The target is the PTS fructose transporter subunit IIB from Bacillota, or possibly one domain of it, a protein that helps pass phosphate to sugar as it enters the cell.

Target sequence: MKKAKNDLKVVAITSCSVGIAHTYMNATAMENIAKKYDFSIHVEKQGQLGPEDAISSQEFAEADVIILCCGVAPLEPERFECYPDKIVEVEFDGMLKKPQMMEEKLKEKGVLID

The starting design was a 64-residue minibinder.

Starting sequence: SEAASDALFNRLVDVVDEIETPEDMREFISILFAWLRAKKNGHDDRQLRRARRRLERLARRIRQ

Predicted complex (target, then binder):
């Protein structure tokens, strides 16, 4: 049975300098993993149009995990850089082809229950 | 249906890295947003079928 620890709250940022497609598709891939393990996720997309579905400072403070899936440095890092122990980095270029990489990092973080 | 929506997403993943021109990327993004709208509209099968047809046409074109 795939499961996360009780009431796991995850927030994520995915960023790219020019591409719109990959930010949206990465967000979907991360949401699919959240559905697979039954945890909450809020994904902010940063693309050519700027931030979409922006995460508030309070949401970063309340999150158990902050996922950075960034091809370029994310905007306004002061919102999350103060929580370094919550940060999990996932390679931007691998998210669609190897989504198990995110699952493995979450398991290493100790937030998923096998 | 949710299953049709998921299948189309997997197909979008298969095609995205085959795009080599700005024109083809613009069409791909248009298809991606059509899929997102269909998903938001309860995985509407009519919208999903239309988006799937556009994607398969694009995939065929870029392989020529």
């Amino acid at each position: 049975m795939k499961k996360a620890k009780n009431d796991l709250k995850v927030v994520a940022i995915t960023s790219c300098s020019v591409g719109i497609a990959h930010t949206y598709m990465n967000a979907t891939a991360m949401e699919n993993i959240a559905k697979k393990y039954d945890f909450s996720i809020h994904v902010e997309k940063q693309g050519q149009l700027g931030p979409e579905d922006a995460i508030s400072s309070q949401e970063f403070a309340e999150a158990d995990v902050i996922i950075l899936c960034c091809g370029v440095a994310p905007l306004e890092p002061e919102r999350f850089e103060c929580y370094p122990d919550k940060i999990v980095e996932v390679e931007f270029d691998g998210m669609l082809k190897k989504p198990q990489m995110m699952e493995e990092k979450l398991k290493e973080k100790g937030v998923l229950i096998d | 249906s949710e299953a049709a929506s998921d299948a189309l997403f997997n197909r979008l993943v298969d095609v995205v890295d085959e795009i080599e021109t700005p024109e083809d990327m613009r069409e791909f993004i248009s298809i991606l947003f059509a899929w997102l709208r269909a998903k938001k509209n309860g995985h509407d099968d009519r919208q999903l079928r239309r988006a799937r047809r556009r994607l398969e046409r694009l995939a065929r074109r870029i392989r020529q």

It laid two helices against the target. On helix 1, Phe9, Val13 and Val16 gathered around the target's Met25, with Phe9 also reaching Thr28 and Val13 reaching Leu96 and Lys97, while Glu2 formed a salt bridge with the target's Lys35. On helix 2, Phe28 and Leu32 covered Ala21 and Met25, Phe33 sat against Ile20 and Tyr24, Leu36 met Tyr24, Trp35 met Thr28, and Lys39 paired with Glu31. Structures and outcomes alike were computed, not measured: each effect described here rests on an interface score from a structure prediction model.

The first candidate combined Glu2Trp + Val16Trp + Asp17Gln on helix 1. Glu2 held the salt bridge to Lys35, Val16 lay on Met25, and Asp17 only grazed His22 and Lys97. With the binder altered this way, its predicted grip on the target was greatly loosened, and the reference stayed as it was. Trp2 rested on Lys35 without a charge to pair with it, Trp16 spread over His22, Met25 and Leu96, Gln17 touched nothing steadily, and Val13 lost Met25. Perhaps the bulk of Trp16 crowded its neighbor, though the three swaps cannot be separated.

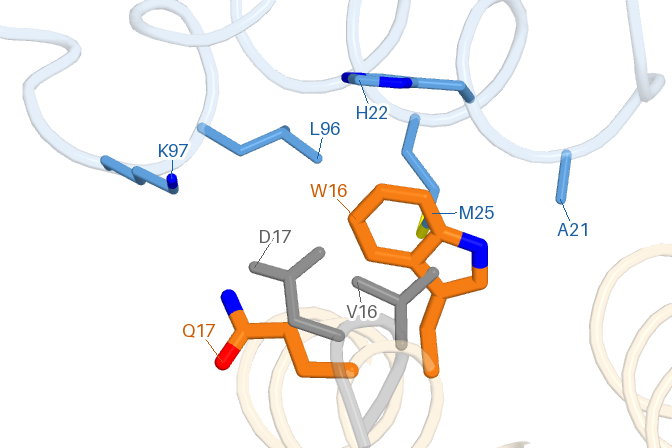
Val16Trp and Asp17Gln in close-up, with the old side chains in gray, the new ones in orange and the target's Ala21, His22, Met25, Leu96 and Lys97 in blue. Each close-up shows one of several predicted models, with close polar atoms joined by dashes; the text counts only contacts that most of the models share.

Next came Glu2Arg + Phe9Ile + Val16Asp, which changed the Lys35 salt bridge, the Phe9 contact with Met25 and Thr28, and the Val16 contact with Met25. Our calculations indicated that this trio strongly disfavored complex formation with the target, so the reference was kept. The model could no longer place the binder reliably. A likely reason is charge: Arg2 would face Lys35 with like charge, and Asp16 would bring a charge to greasy Met25.

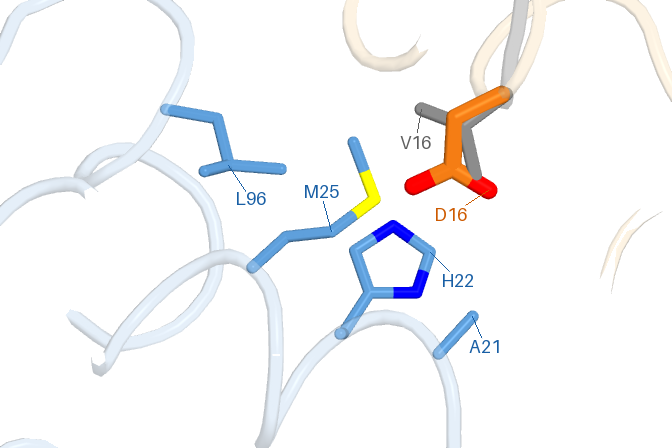
Val16Asp, laid onto the earlier design's pose, near the target's Ala21, His22, Met25 and Leu96.

The third candidate carried one swap, Phe33Met, on helix 2, where Phe33 packed against the target's Ile20 and Tyr24. Relative to the reference, Phe33Met was predicted to disfavor complex formation, and it was not carried forward. Met33 kept Tyr24 but lost Ile20, and the Leu36 contact with Tyr24 and the Lys39 salt bridge with Glu31 went too. Met has no aromatic ring to set against Tyr24, which may be part of the cost.

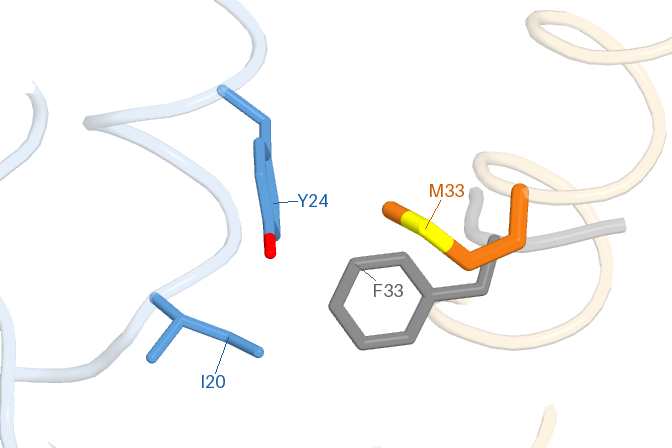
Phe33Met beside the target's Ile20 and Tyr24.

Val13Ile + Phe28Leu + Leu32Ile followed, three exchanges of one hydrophobic residue for another. Val13 touched Met25, Leu96 and Lys97, while Phe28 and Leu32 both covered Ala21 and Met25. The swaps left the binder a far weaker one by prediction, and the reference stood. No dependable pose emerged, so there were no new contacts to read. All three remained hydrophobic, which suggests that shape and size matter here as well as greasiness, but the trio does not show which swap did the harm.

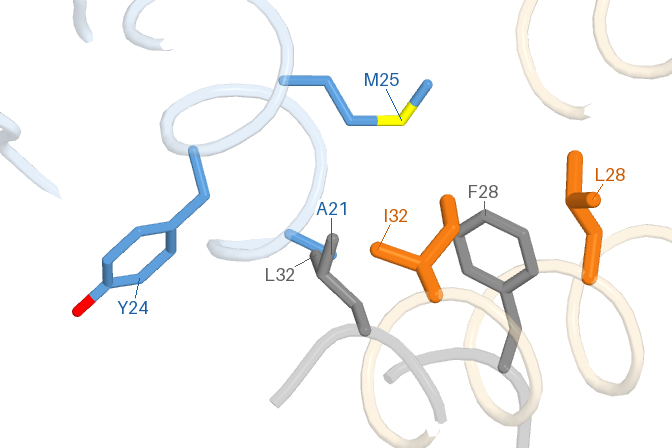
Leu32Ile and Phe28Leu near the target's Ala21, Tyr24 and Met25.

Ile29Glu was tried next, alone. Ile29, on helix 2, made only slight contact with the target's Ala21. On this prediction, Ile29Glu would make binding stronger, and it became part of the reference. Glu29 settled against Ile20, although Lys39 lost its salt bridge with Glu31. The new contact at a formerly idle position probably helped, but it does not explain why an acidic side chain should suit a spot beside Ile20.

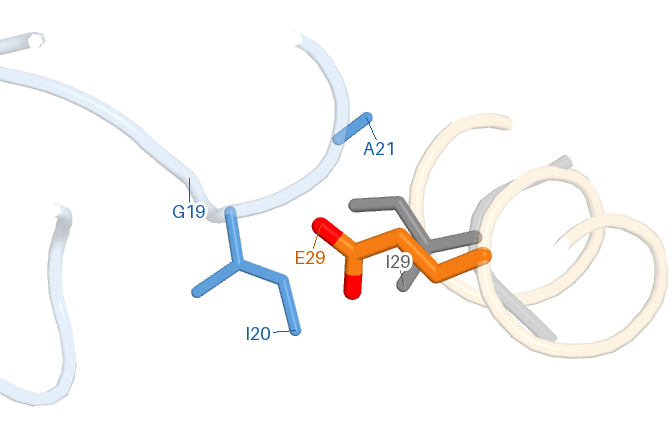
Ile29Glu near the target's Gly19, Ile20 and Ala21.

One position earlier, the candidate Phe28Glu replaced the aromatic ring that covered the target's Ala21 and Met25. Phe28Glu made predicted binding much weaker, and the reference was unchanged. The binder no longer had a trustworthy placement. The likely reason is that a negative charge replaced a hydrophobic side chain against two nonpolar residues.

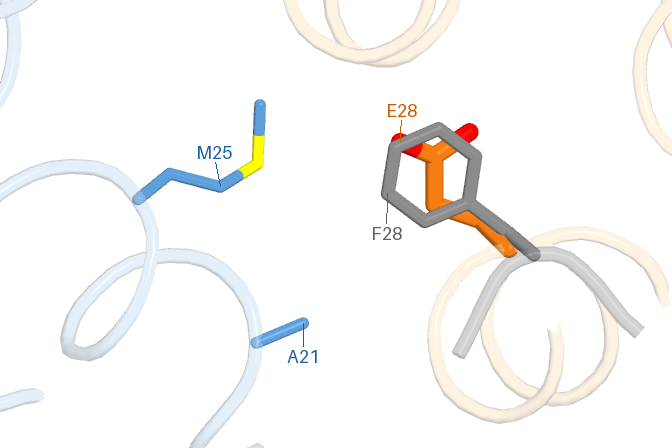
Phe28Glu near the target's Ala21 and Met25.

Glu2Asn + Phe28His + Leu32Ile then altered the Lys35 salt bridge and both helix 2 residues that covered Ala21 and Met25. The binder's modelled grip on the target was thereby loosened, and the reference was retained. Asn2 had no steady partner, His28 kept only Met25, and Ile32 kept both of its contacts. Phe9 gained Ala29, Asp17 gained Lys97 and Val13 gained Pro99, but Val13 lost Leu96 and Lys97, and Val16 lost Met25. Asn2 has no charge to offer Lys35, which may have contributed, though the blame cannot be divided.

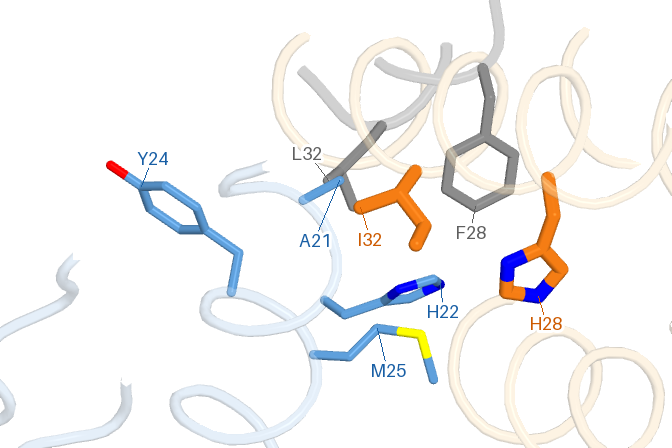
Leu32Ile and Phe28His near the target's Ala21, His22, Tyr24 and Met25.

Another triple, Val13Asn + Val16Gly + Phe33Leu, reached across both helices. Val13 touched Met25, Leu96 and Lys97, Val16 now touched His22 as well as Met25, and Phe33 held Ile20 and Tyr24. Our calculations indicated that the combination strongly disfavored complex formation with the target, and it was dropped. The model was not sure where the binder would sit. Asn13 is polar and Gly16 has no side chain, so helix 1 probably lost much of its hydrophobic surface.

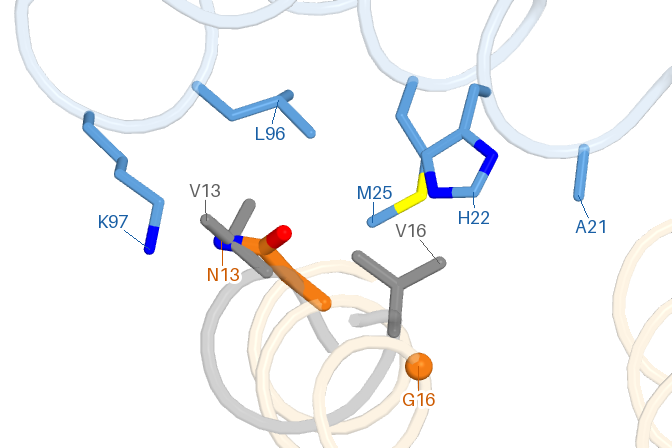
Val13Asn and Val16Gly near the target's Ala21, His22, Met25, Leu96 and Lys97.

In Leu12Val + Glu29Phe + Leu32Phe, Leu12 had brushed Met25, Glu29 had rested on Ile20, and Leu32 had covered Ala21 and Met25. Relative to the reference, this set was predicted to disfavor complex formation by a wide margin, so nothing was carried forward. Again no reliable pose was found. Two added Phe rings may have been too bulky for the space, though which swap mattered most is unknown.

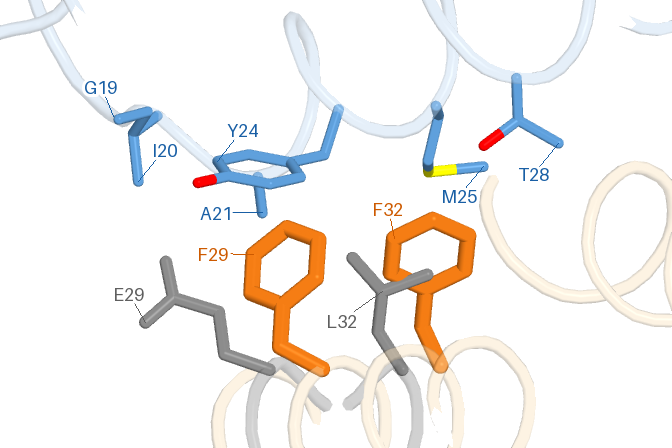
Leu32Phe and Glu29Phe near the target's Gly19, Ile20, Ala21, Tyr24, Met25 and Thr28.

Leu32Ile came back as a single swap, again at the residue covering Ala21 and Met25. It left the binder a far weaker one by prediction, and the reference stayed put. Ile32 touched the same two target residues as Leu32. Elsewhere, Glu29 gained Ala21, Phe28 lost it, and Asp17 lost its hydrogen bond to His22. These modest shifts do not account for so large a drop; the different branching of Ile may disturb the fit.

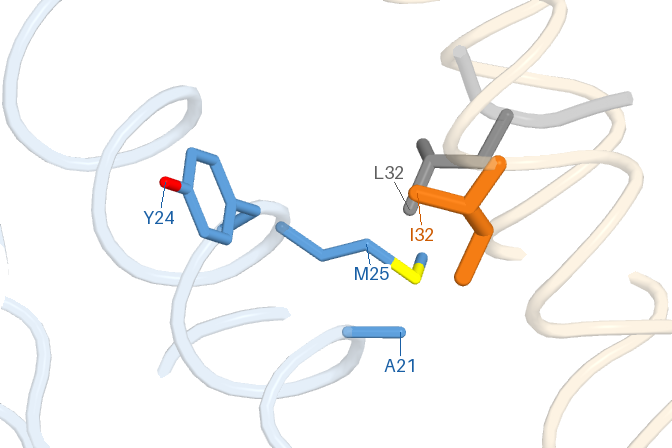
Leu32Ile near the target's Ala21, Tyr24 and Met25.

On helix 1, Val16Ile enlarged the side chain that touched the target's His22 and Met25. On this prediction, Val16Ile would make binding no different, and the reference kept its Val. Ile16 held both contacts, while Asp17 exchanged its hydrogen bond with His22 for a salt bridge with Lys97. Both side chains are hydrophobic and close in size, which probably explains the tie.

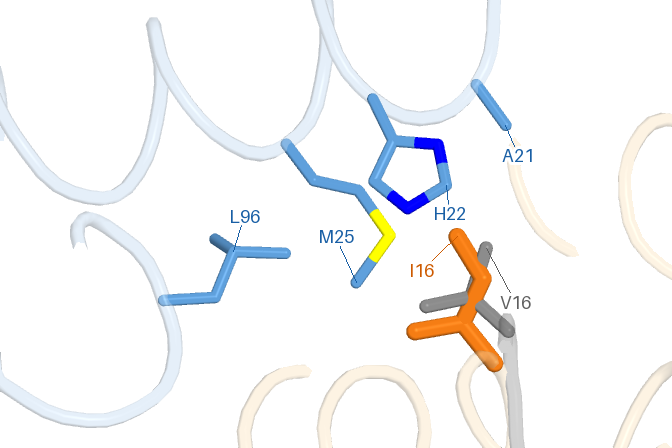
Val16Ile near the target's Ala21, His22, Met25 and Leu96.

Glu29His tested the helix 2 position where Glu29 rested on the target's Ile20. Glu29His made predicted binding much weaker, and Glu29 was retained. His29 moved its contact from Ile20 to Ala21. His lacks the negative charge of Glu, which may matter, but the contacts show no positive partner for that charge, so the size of the loss remains largely unexplained.

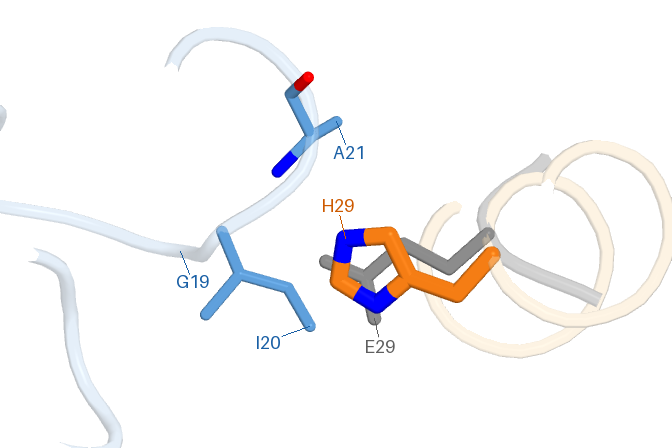
Glu29His near the target's Gly19, Ile20 and Ala21.

The candidate Phe9Tyr + Phe33Leu + Lys39Ser changed Phe9, which lay on Met25 and Thr28, Phe33, which lay on Ile20 and Tyr24, and Lys39, which only skimmed Thr28 and Asn32. The binder's computed grip was thereby loosened, and the reference stood. Tyr9 kept its packing and added a hydrogen bond to the backbone of Met25, Leu33 kept both contacts, Ser39 had none, and Glu29 gained Ala21, including a hydrogen bond to its backbone. Losing the ring at position 33 may have hurt, but the contacts do not settle it.

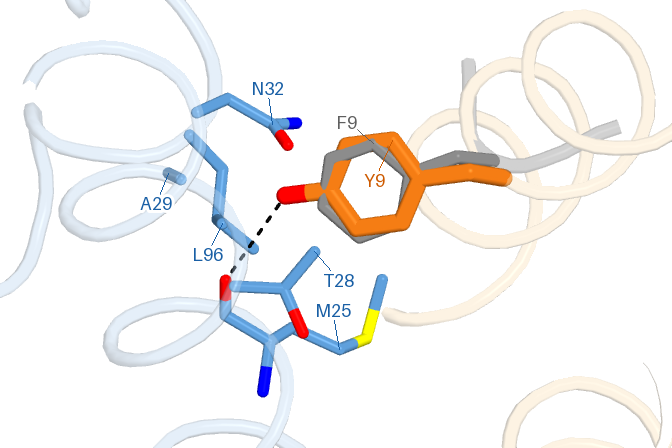
Phe9Tyr near the target's Met25, Thr28, Ala29, Asn32 and Leu96.

Leu12Met + Ile19Val + Trp35Phe followed. Leu12 scarcely met Met25, Ile19 sat in a loop away from the target, and Trp35 packed on Thr28. Our calculations indicated that the three together favored complex formation with the target, and all were carried into the reference. Met12 and Val19 behaved much as their predecessors had, Phe35 only grazed Thr28, and Phe9 gained Ala29. That extra contact may have helped, but the gain belongs to the set, not to any one swap.

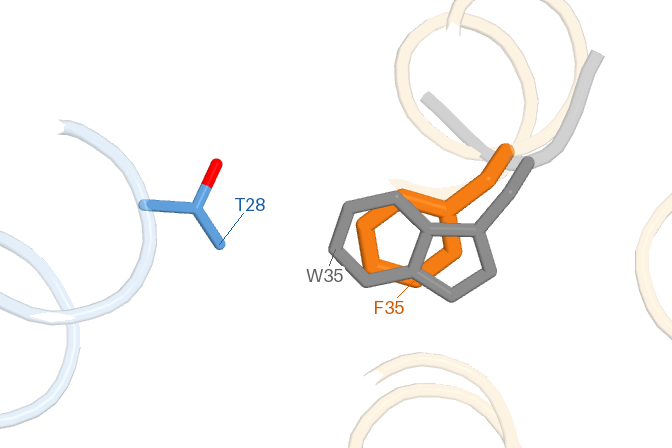
Trp35Phe near the target's Thr28.

Asp6Leu changed a helix 1 residue with no steady target contact. Relative to the reference, Asp6Leu was predicted to leave complex formation unaffected, and Asp6 remained. Leu6 just reached Asn32, Phe35 packed on Thr28, and Lys39 regained its salt bridge with Glu31. A hydrophobic side chain probably gains little beside polar Asn32.

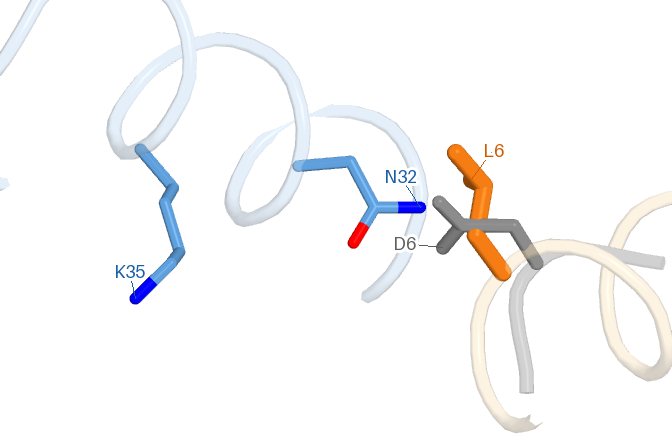
Asp6Leu near the target's Asn32 and Lys35.

Phe9Met then replaced the ring that packed on the target's Met25, Thr28 and Ala29. It left the binder a weaker one by prediction, and Phe9 was kept. Met9 held Met25 and Thr28 but lost Ala29, probably because it lacks the broad aromatic surface of Phe.

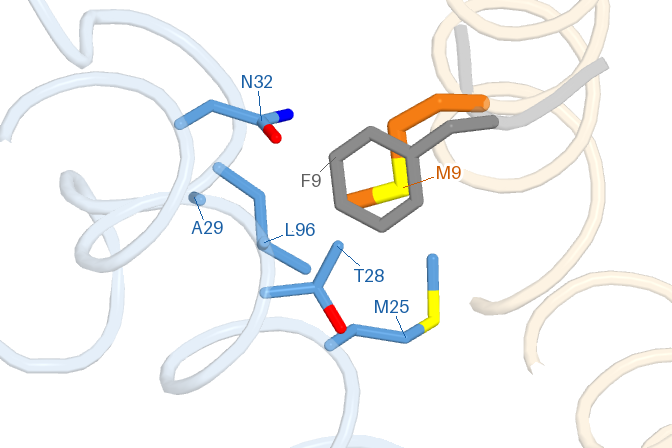
Phe9Met near the target's Met25, Thr28, Ala29, Asn32 and Leu96.

Ile62Val lay on helix 3, away from the target. On this prediction, Ile62Val would make binding no different, and the reference was not changed. Val62 made no contact either, as expected for a small hydrophobic exchange so far from the interface.

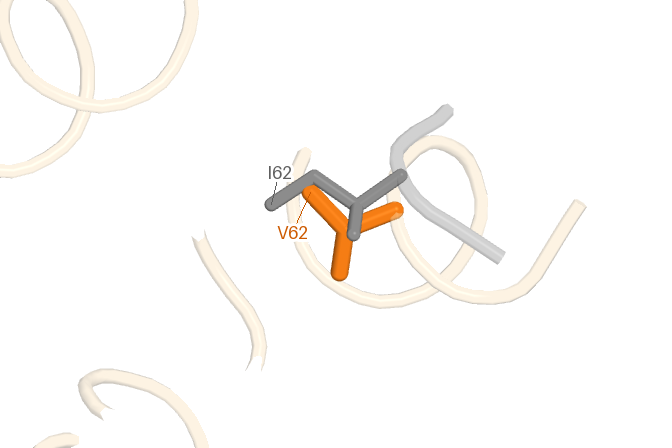
Ile62Val, with no target residue close enough to be drawn.

The best design overall was therefore the starting sequence with Ile29Glu + Leu12Met + Ile19Val + Trp35Phe, predicted to bind far better than the start.

Final sequence: SEAASDALFNRMVDVVDEVETPEDMREFESILFAFLRAKKNGHDDRQLRRARRRLERLARRIRQ

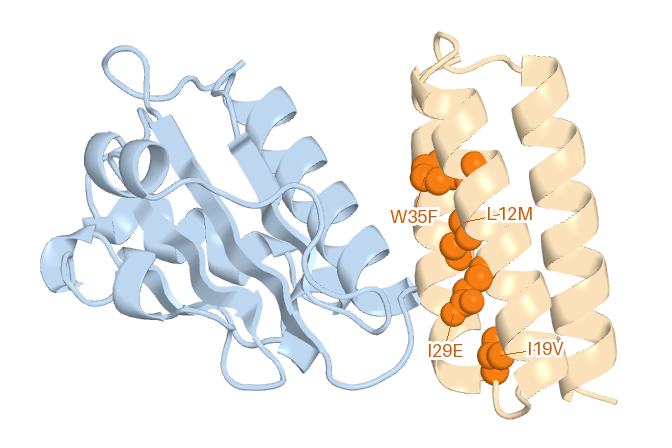
The whole final complex, with the target in pale blue, the binder in pale orange and the side chains that differ from the start as orange spheres.

For this target, the predictions favor a hydrophobic face built around Met25 and flanked by Ala21, Ile20 and Tyr24. Phe suits positions 9, 28 and 33: Met alone cost binding at 9 and 33, and Glu alone cost far more at 28. Position 32 wants Leu, since even Ile was heavily penalized. Position 16 accepts Val or Ile; Asp, Gly and Trp appeared only in losing combinations. Val13 also looks worth keeping, though it was never tested alone. Position 29 favors Glu over Ile or His, for reasons the contacts leave open. Glu2 is a sensible match for Lys35, but its replacements always came with other swaps. The Lys39 salt bridge with Glu31 seems dispensable, as binding was predicted to improve when it was lost and not to change when it returned. Above all, the predictions advise against placing charge over Ala21 and Met25, or assuming that one hydrophobic side chain can stand in for another.